User: The target is a YhcH/YjgK/YiaL family protein: MIYDTLNNLPNYLGMSDNLDAVIEFVMARDINNLPAGKTRIDGDKAVVTVSTVTPQTSDKALFQRRDDHLTLETDLEGSELFEVSLGELTPTRPADEAADLTVGTAGTSIAGMLCEGRFALYLAGEPYKSGLKAQGCGKLKKAVFSIELDEDEEAE

The starting nanobody, numbered sequentially along its chain, is: EVQLVESGGGLVQPGGSLRLSCTTSTSSSNVKLSGWYRQAPGKQRELVASILSSGSKDYADSMKGRFTISRDNARNTVFLEMNNLTTEDTAVYYCNAYVRKSIFRVEQYWGQGTQVTVSS

Advisor: All structures and binding changes here are computed predictions, unconfirmed by measurement.

User: Should I expect R100G/V106I to boost binding?

Advisor: No, expect a decline. In the binder's CDR3, Arg100 hydrogen-bonds to the backbone of target Asn11 and Leu13, and glycine gives up those bonds. Ile106 keeps valine's contacts and adds target Leu13, while binder Phe104 gains target Tyr12 and Met15. The lost bonds may outweigh the added packing, though the replacements are not separated. The starting design remains the running best.

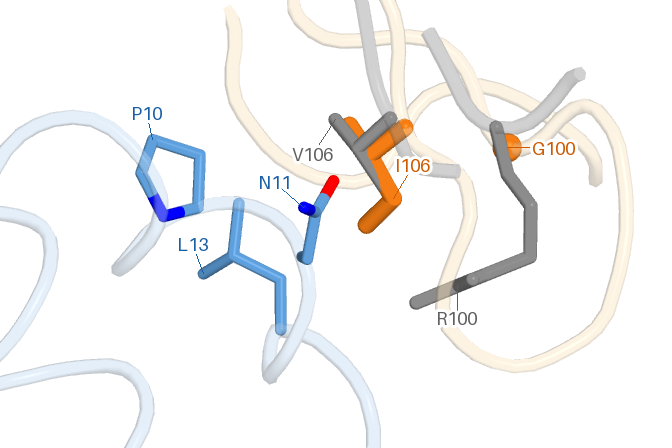
R100G/V106I beside target Pro10, Asn11 and Leu13, with old side chains gray, new ones orange and target residues blue. Each close-up shows one of several predicted models, with close polar atoms joined by dashes; the text goes by what most predictions agree on, which may be fewer bonds.

User: Does Y59F make the binder stick better?

Advisor: No, predicted binding stays roughly where it was. Binder Tyr59 has no lasting target contact, and phenylalanine only grazes target Arg29, so the hydroxyl seems to matter little. The replacement is not kept.

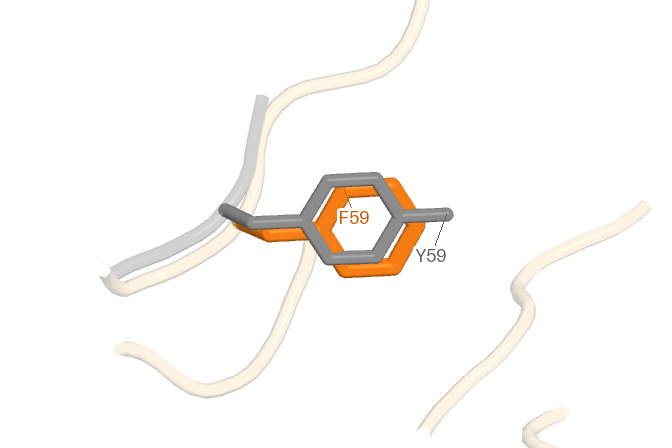
Y59F, with no target residue close enough to draw.

User: Characterise the binding outcome of L33Y/Y98W.

Advisor: Impaired binding is predicted. Binder Leu33 rests against target Glu24, whereas tyrosine meets target Met27 instead. Binder Trp98 retains the contact with target Pro10 and also lies against Met27. The larger rings may fit this helical surface less well, and neither is carried forward.

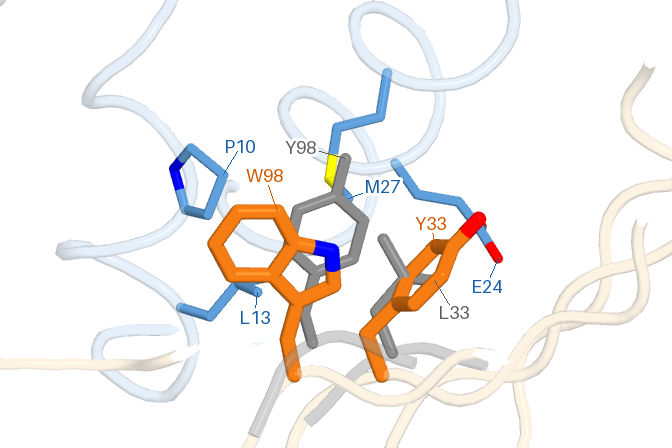
L33Y/Y98W with target Pro10, Leu13, Glu24 and Met27.

User: Should I expect S50Y to strengthen binding?

Advisor: No, expect weaker binding. Ser50, in the binder's CDR2, hydrogen-bonds to target Glu24; tyrosine touches that residue without the bond. New contacts form with target Leu13 and Asp17, but binder Leu47 leaves target Ala28. The ring is probably too long to place its hydroxyl where serine's sits, and serine stays.

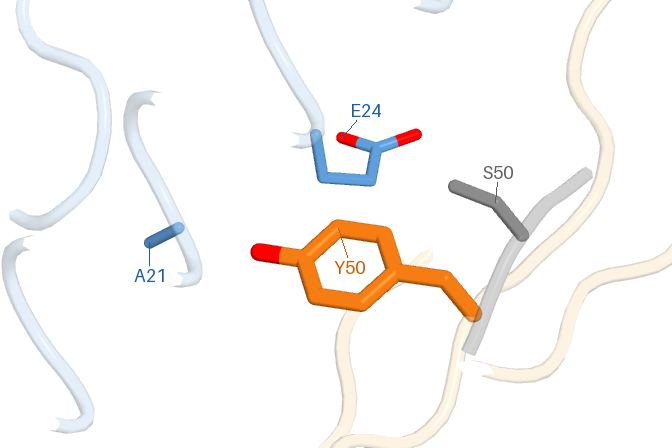
S50Y near target Ala21 and Glu24.

User: Does L52Y give a better hold on the target?

Advisor: No, modelled binding worsens, so leucine stays. Binder Leu52 lies against target Asp20 and Glu24, while tyrosine meets Asp20 and Ala21. Binder Asp58 also loses its salt bridge to target Arg29. Despite some new contacts elsewhere, the extra bulk appears to disturb how CDR2 sits.

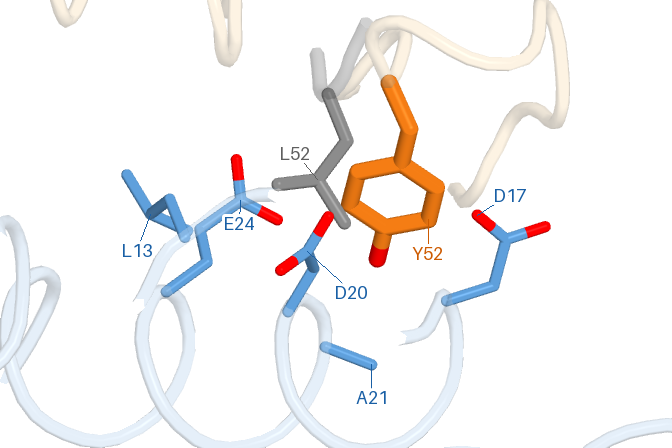
L52Y with target Asp20, Ala21 and Glu24.

User: Characterise the effect of K32M/K57T/S102A.

Advisor: Improved binding is predicted, making this the running best. Binder Met32 contacts target Leu13 as lysine does, and an uncharged chain plausibly suits that hydrophobic neighbour better. Binder position 57 still only brushes target Glu24, and 102 has no steady contact. Binder Phe104 gains target Tyr12, while Arg100 loses its bond to target Asn11. No single replacement can take the credit.

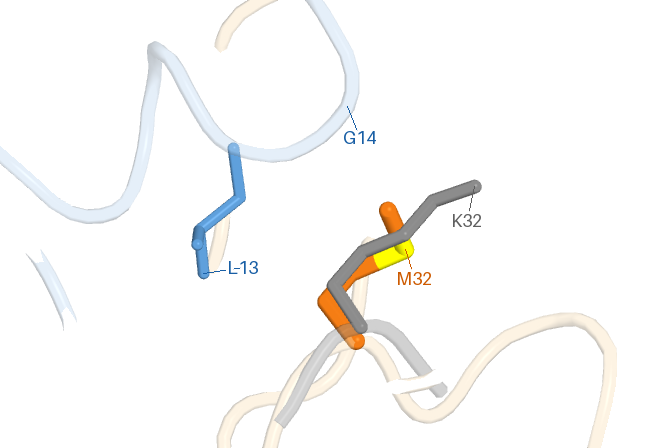
K32M beside target Leu13 and Gly14.

User: Should I expect a boost from R105I?

Advisor: Yes, a boost is predicted, and Ile105 joins the running best. Both arginine and isoleucine at this CDR3 position only skim target Asn11. The replacement removes a positive charge at the edge of the interface, but the contacts do not explain the gain.

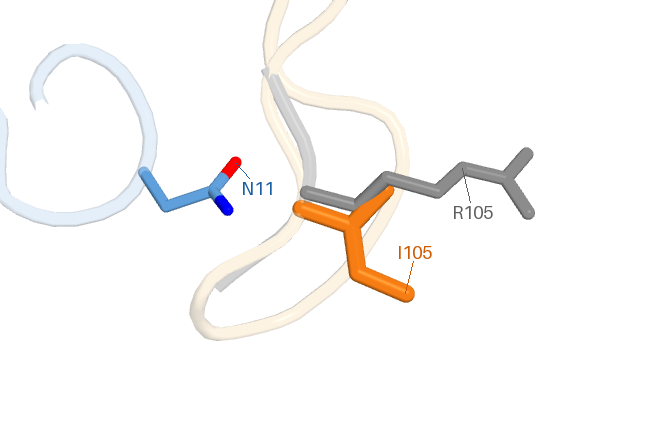
R105I near target Asn11.

User: Does F104G make the binder stick better?

Advisor: No, it makes predicted binding worse. In the running best, Phe104 rests against target Tyr12 and makes a backbone hydrogen bond to target Asn11. Glycine leaves only a faint touch on Asn11, and binder Tyr98 loses a contact with target Met27. Removing the ring probably costs packing and loosens the loop, so Phe104 stays.

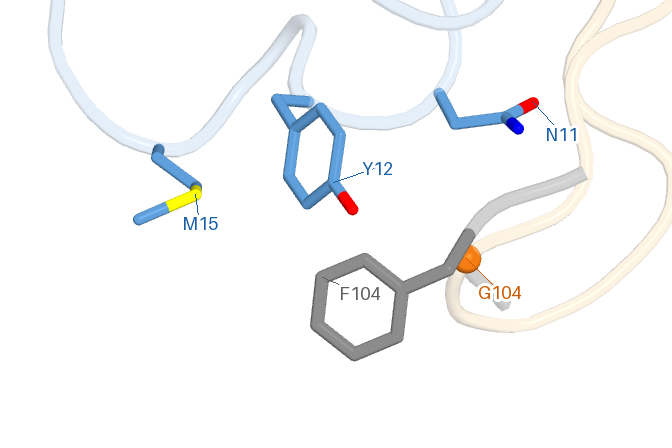
F104G with target Asn11, Tyr12 and Met15.

User: Characterise the binding outcome of S28A/I103P.

Advisor: Computed binding improves, and both replacements enter the running best. Neither binder position contacts the target steadily, before or after, and binder Phe104 actually loses its backbone bond to target Asn11. Proline might stiffen CDR3 in a useful shape, but the contacts offer no explanation, and this round does not isolate it.

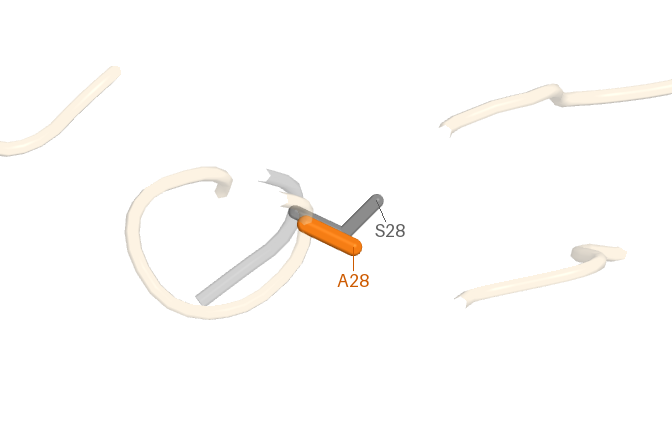
S28A, with no target residue near enough to show.

User: Should I expect Y98H/F104L/I105T to boost binding?

Advisor: No, expect a decline, so the running best stands. Binder His98 still meets target Pro10, and Thr105 grazes target Asn11 as isoleucine does. Binder Leu104, however, lacks phenylalanine's contact with target Tyr12. That echoes the glycine result and suggests the ring matters, although the other replacements may contribute.

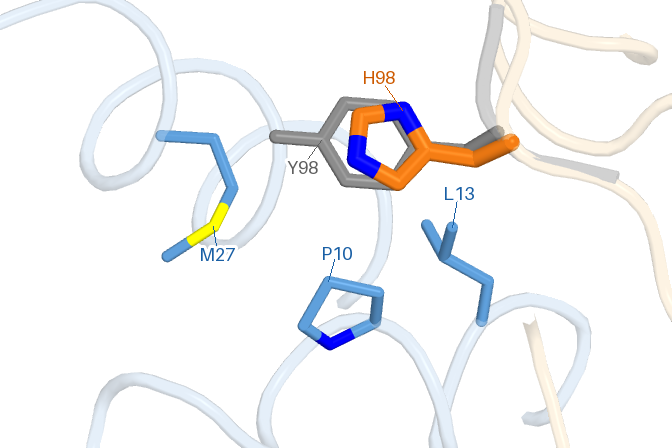
Y98H with target Pro10, Leu13 and Met27.

User: Does I105H/V106I tighten binding?

Advisor: No, binding is predicted to weaken, and the pair is dropped. Binder position 105 remains marginal to target Asn11. Binder Ile106 again adds target Leu13, and Phe104 gains target Met15, so the contacts do not account for the decline. Both rounds containing V106I fare worse, but neither tests it alone.

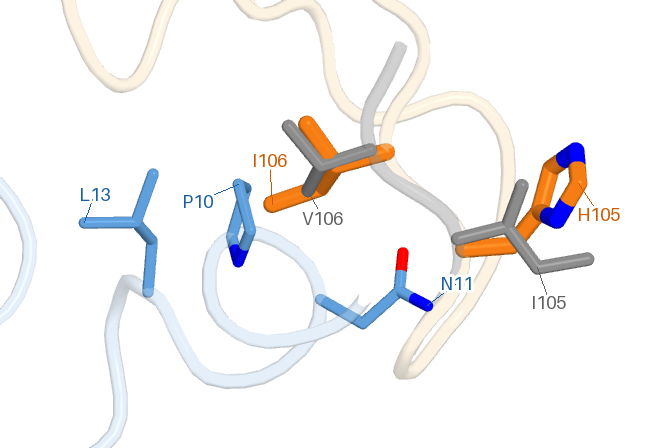
I105H/V106I beside target Pro10, Asn11 and Leu13.

User: Characterise the effect of S50N.

Advisor: Improved binding is expected, and Asn50 becomes part of the running best. Like serine, it sits against target Glu24 and hydrogen-bonds to it. Its amide may reach the acidic group with better geometry while staying compact, which would fit the poorer result with bulky tyrosine.

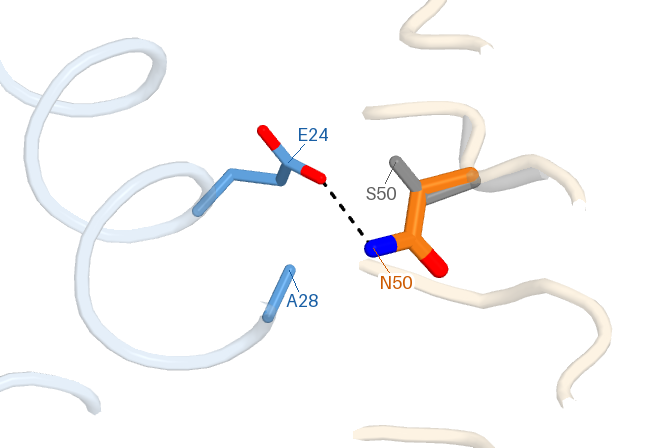
S50N with target Glu24 and Ala28.

User: Should I expect S54H to help binding?

Advisor: No, expect a large decline. Binder Ser54 only brushes target Asp17, whereas histidine meets target Ala21 and Asp42 in a shifted pose. Binder Ser53 now bonds to target Glu24, but Asn50 loses its hold on that residue and binder Leu47 leaves target Ala28. The original arrangement seems to need a small residue here, and serine is kept.

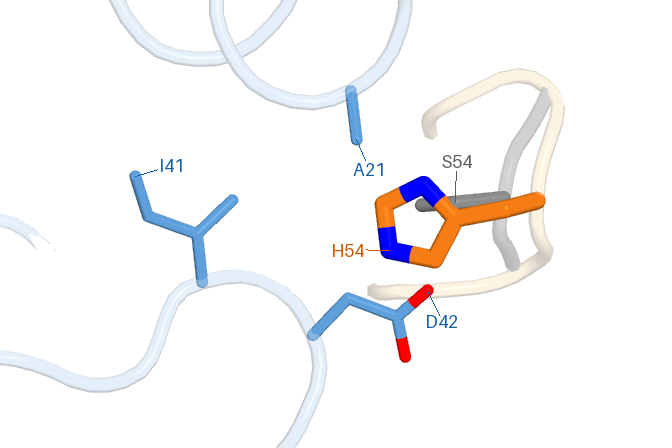
S54H near target Ala21, Ile41 and Asp42, with the old binder laid onto the new pose.

User: Does L33K/V106H make the binder stick better?

Advisor: No, predicted binding is far worse, and both are discarded. In the running best, Leu33 contacts target Glu24, and Val106 nestles against target Pro10 and Asn11, with a backbone bond to the latter. Lysine might look like a partner for Glu24, but the variant cannot be placed reliably on the target, so its contacts and the cause of the decline are unknown.

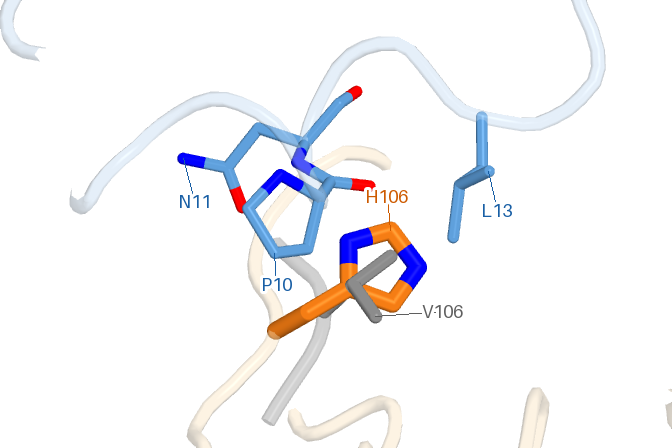
V106H with target Pro10, Asn11 and Leu13.

User: Characterise the binding outcome of D58Y/Y98V/V106Q.

Advisor: Severely impaired binding is predicted, leaving the running best unchanged. No dependable pose emerges, so any reason rests on the old contacts. Tyrosine cannot reproduce binder Asp58's salt bridge with target Arg29. Meanwhile, both binder residues against target Pro10 change, with 98 shrinking and 106 turning polar. Any of these could contribute.

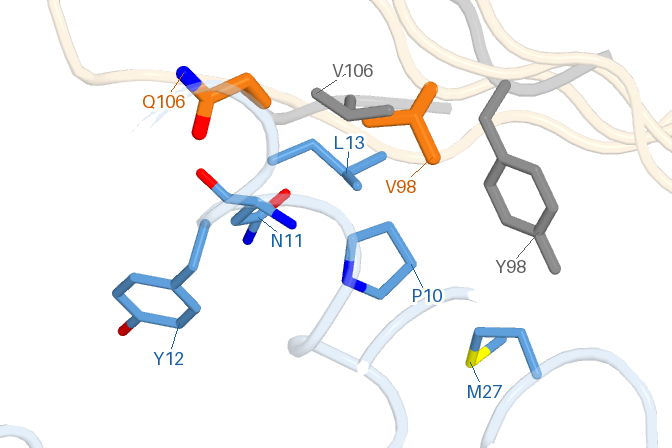
Y98V/V106Q near target Pro10, Asn11, Leu13 and Met27.

User: Should I expect N50Q/L52N/R100S to boost binding?

Advisor: No, expect a steep decline; none is kept. Binder Gln50 bonds to the backbone of target Glu24, and Asn52 also bonds to Glu24 but lacks leucine's contact with target Asp20. Binder Ser100 loses arginine's bond to the target Leu13 backbone, and binder Asp58 no longer rests against Glu24. Extra polar contact with Glu24 apparently cannot offset the combined losses.

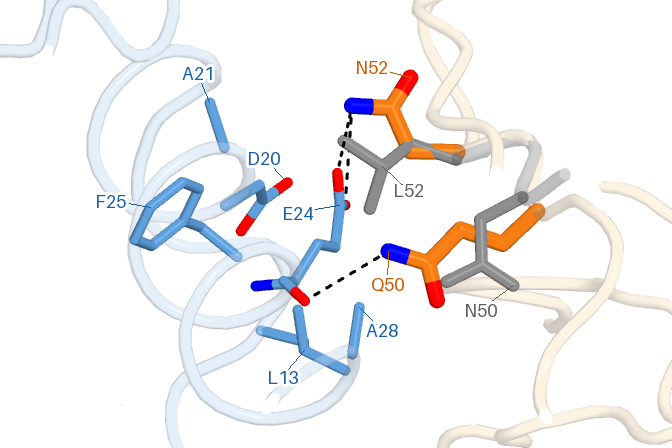
N50Q/L52N with target Asp20, Ala21, Glu24 and Ala28.

User: Does D58Y/F104I give a better hold on the target?

Advisor: No, computed binding is much worse, and the pair is rejected. The binder gives up the charge that pairs with target Arg29 and the ring that meets target Tyr12. The resulting pose is too uncertain to read new contacts from. Both losses plausibly matter, but D58Y is never tested alone.

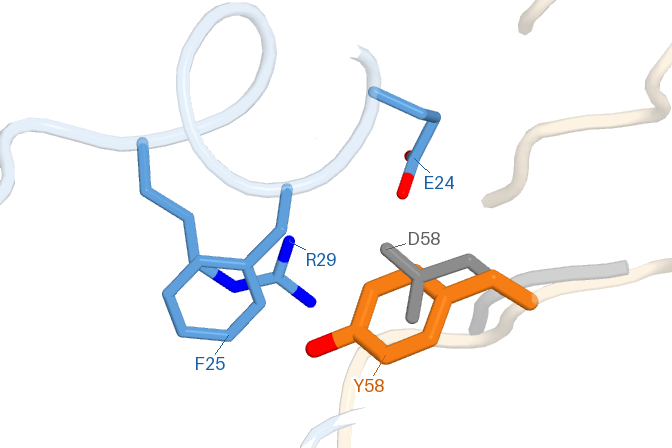
D58Y near target Glu24, Phe25 and Arg29, with the variant laid onto the earlier design's pose.

User: Which design is best overall, and what does this target want from a binder?

Advisor: The best carries S28A/K32M/S50N/K57T/S102A/I103P/R105I. It is predicted to bind far better than the start, with a confidently modelled interface.

Its sequence is: EVQLVESGGGLVQPGGSLRLSCTTSTSASNVMLSGWYRQAPGKQRELVANILSSGSTDYADSMKGRFTISRDNARNTVFLEMNNLTTEDTAVYYCNAYVRKAPFIVEQYWGQGTQVTVSS

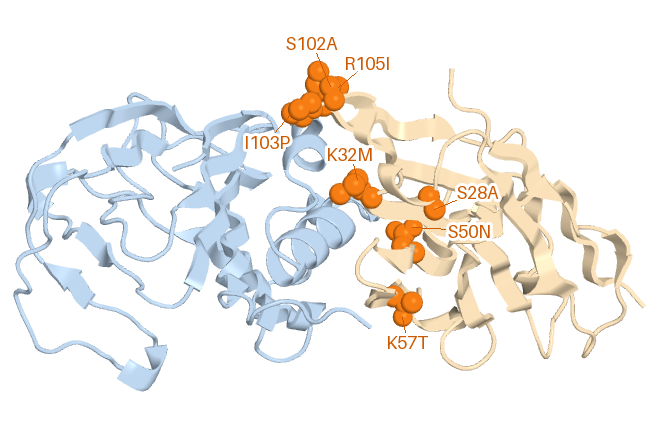
The whole final complex, with the target pale blue, the binder pale orange and side chains that differ from the start as orange spheres.

Around target Glu24, the predictions favor a compact hydrogen-bonding residue at binder position 50, with asparagine the best tried, flanked by leucines at 33 and 52 and a small residue at 54. The binder's framework Leu47 covers target Ala28, and its Asp58 pairs with target Arg29 despite lying near the like charge of Glu24.

Along target Pro10 to Leu13, they favor aromatic binder residues at 98 and 104, arginine at 100 to bond with the target backbone, valine at 106 and methionine at 32. Of these, only Phe104 is tested alone. At the binder's margin, isoleucine is preferred to arginine at 105, for reasons the contacts leave open.

They argue against bulky rings at binder positions 50, 52 and 54, against removing the ring at 104 and, less directly, against giving up Asp58 or Arg100. Added contacts alone are a poor guide, since several variants gain them while their predicted binding falls.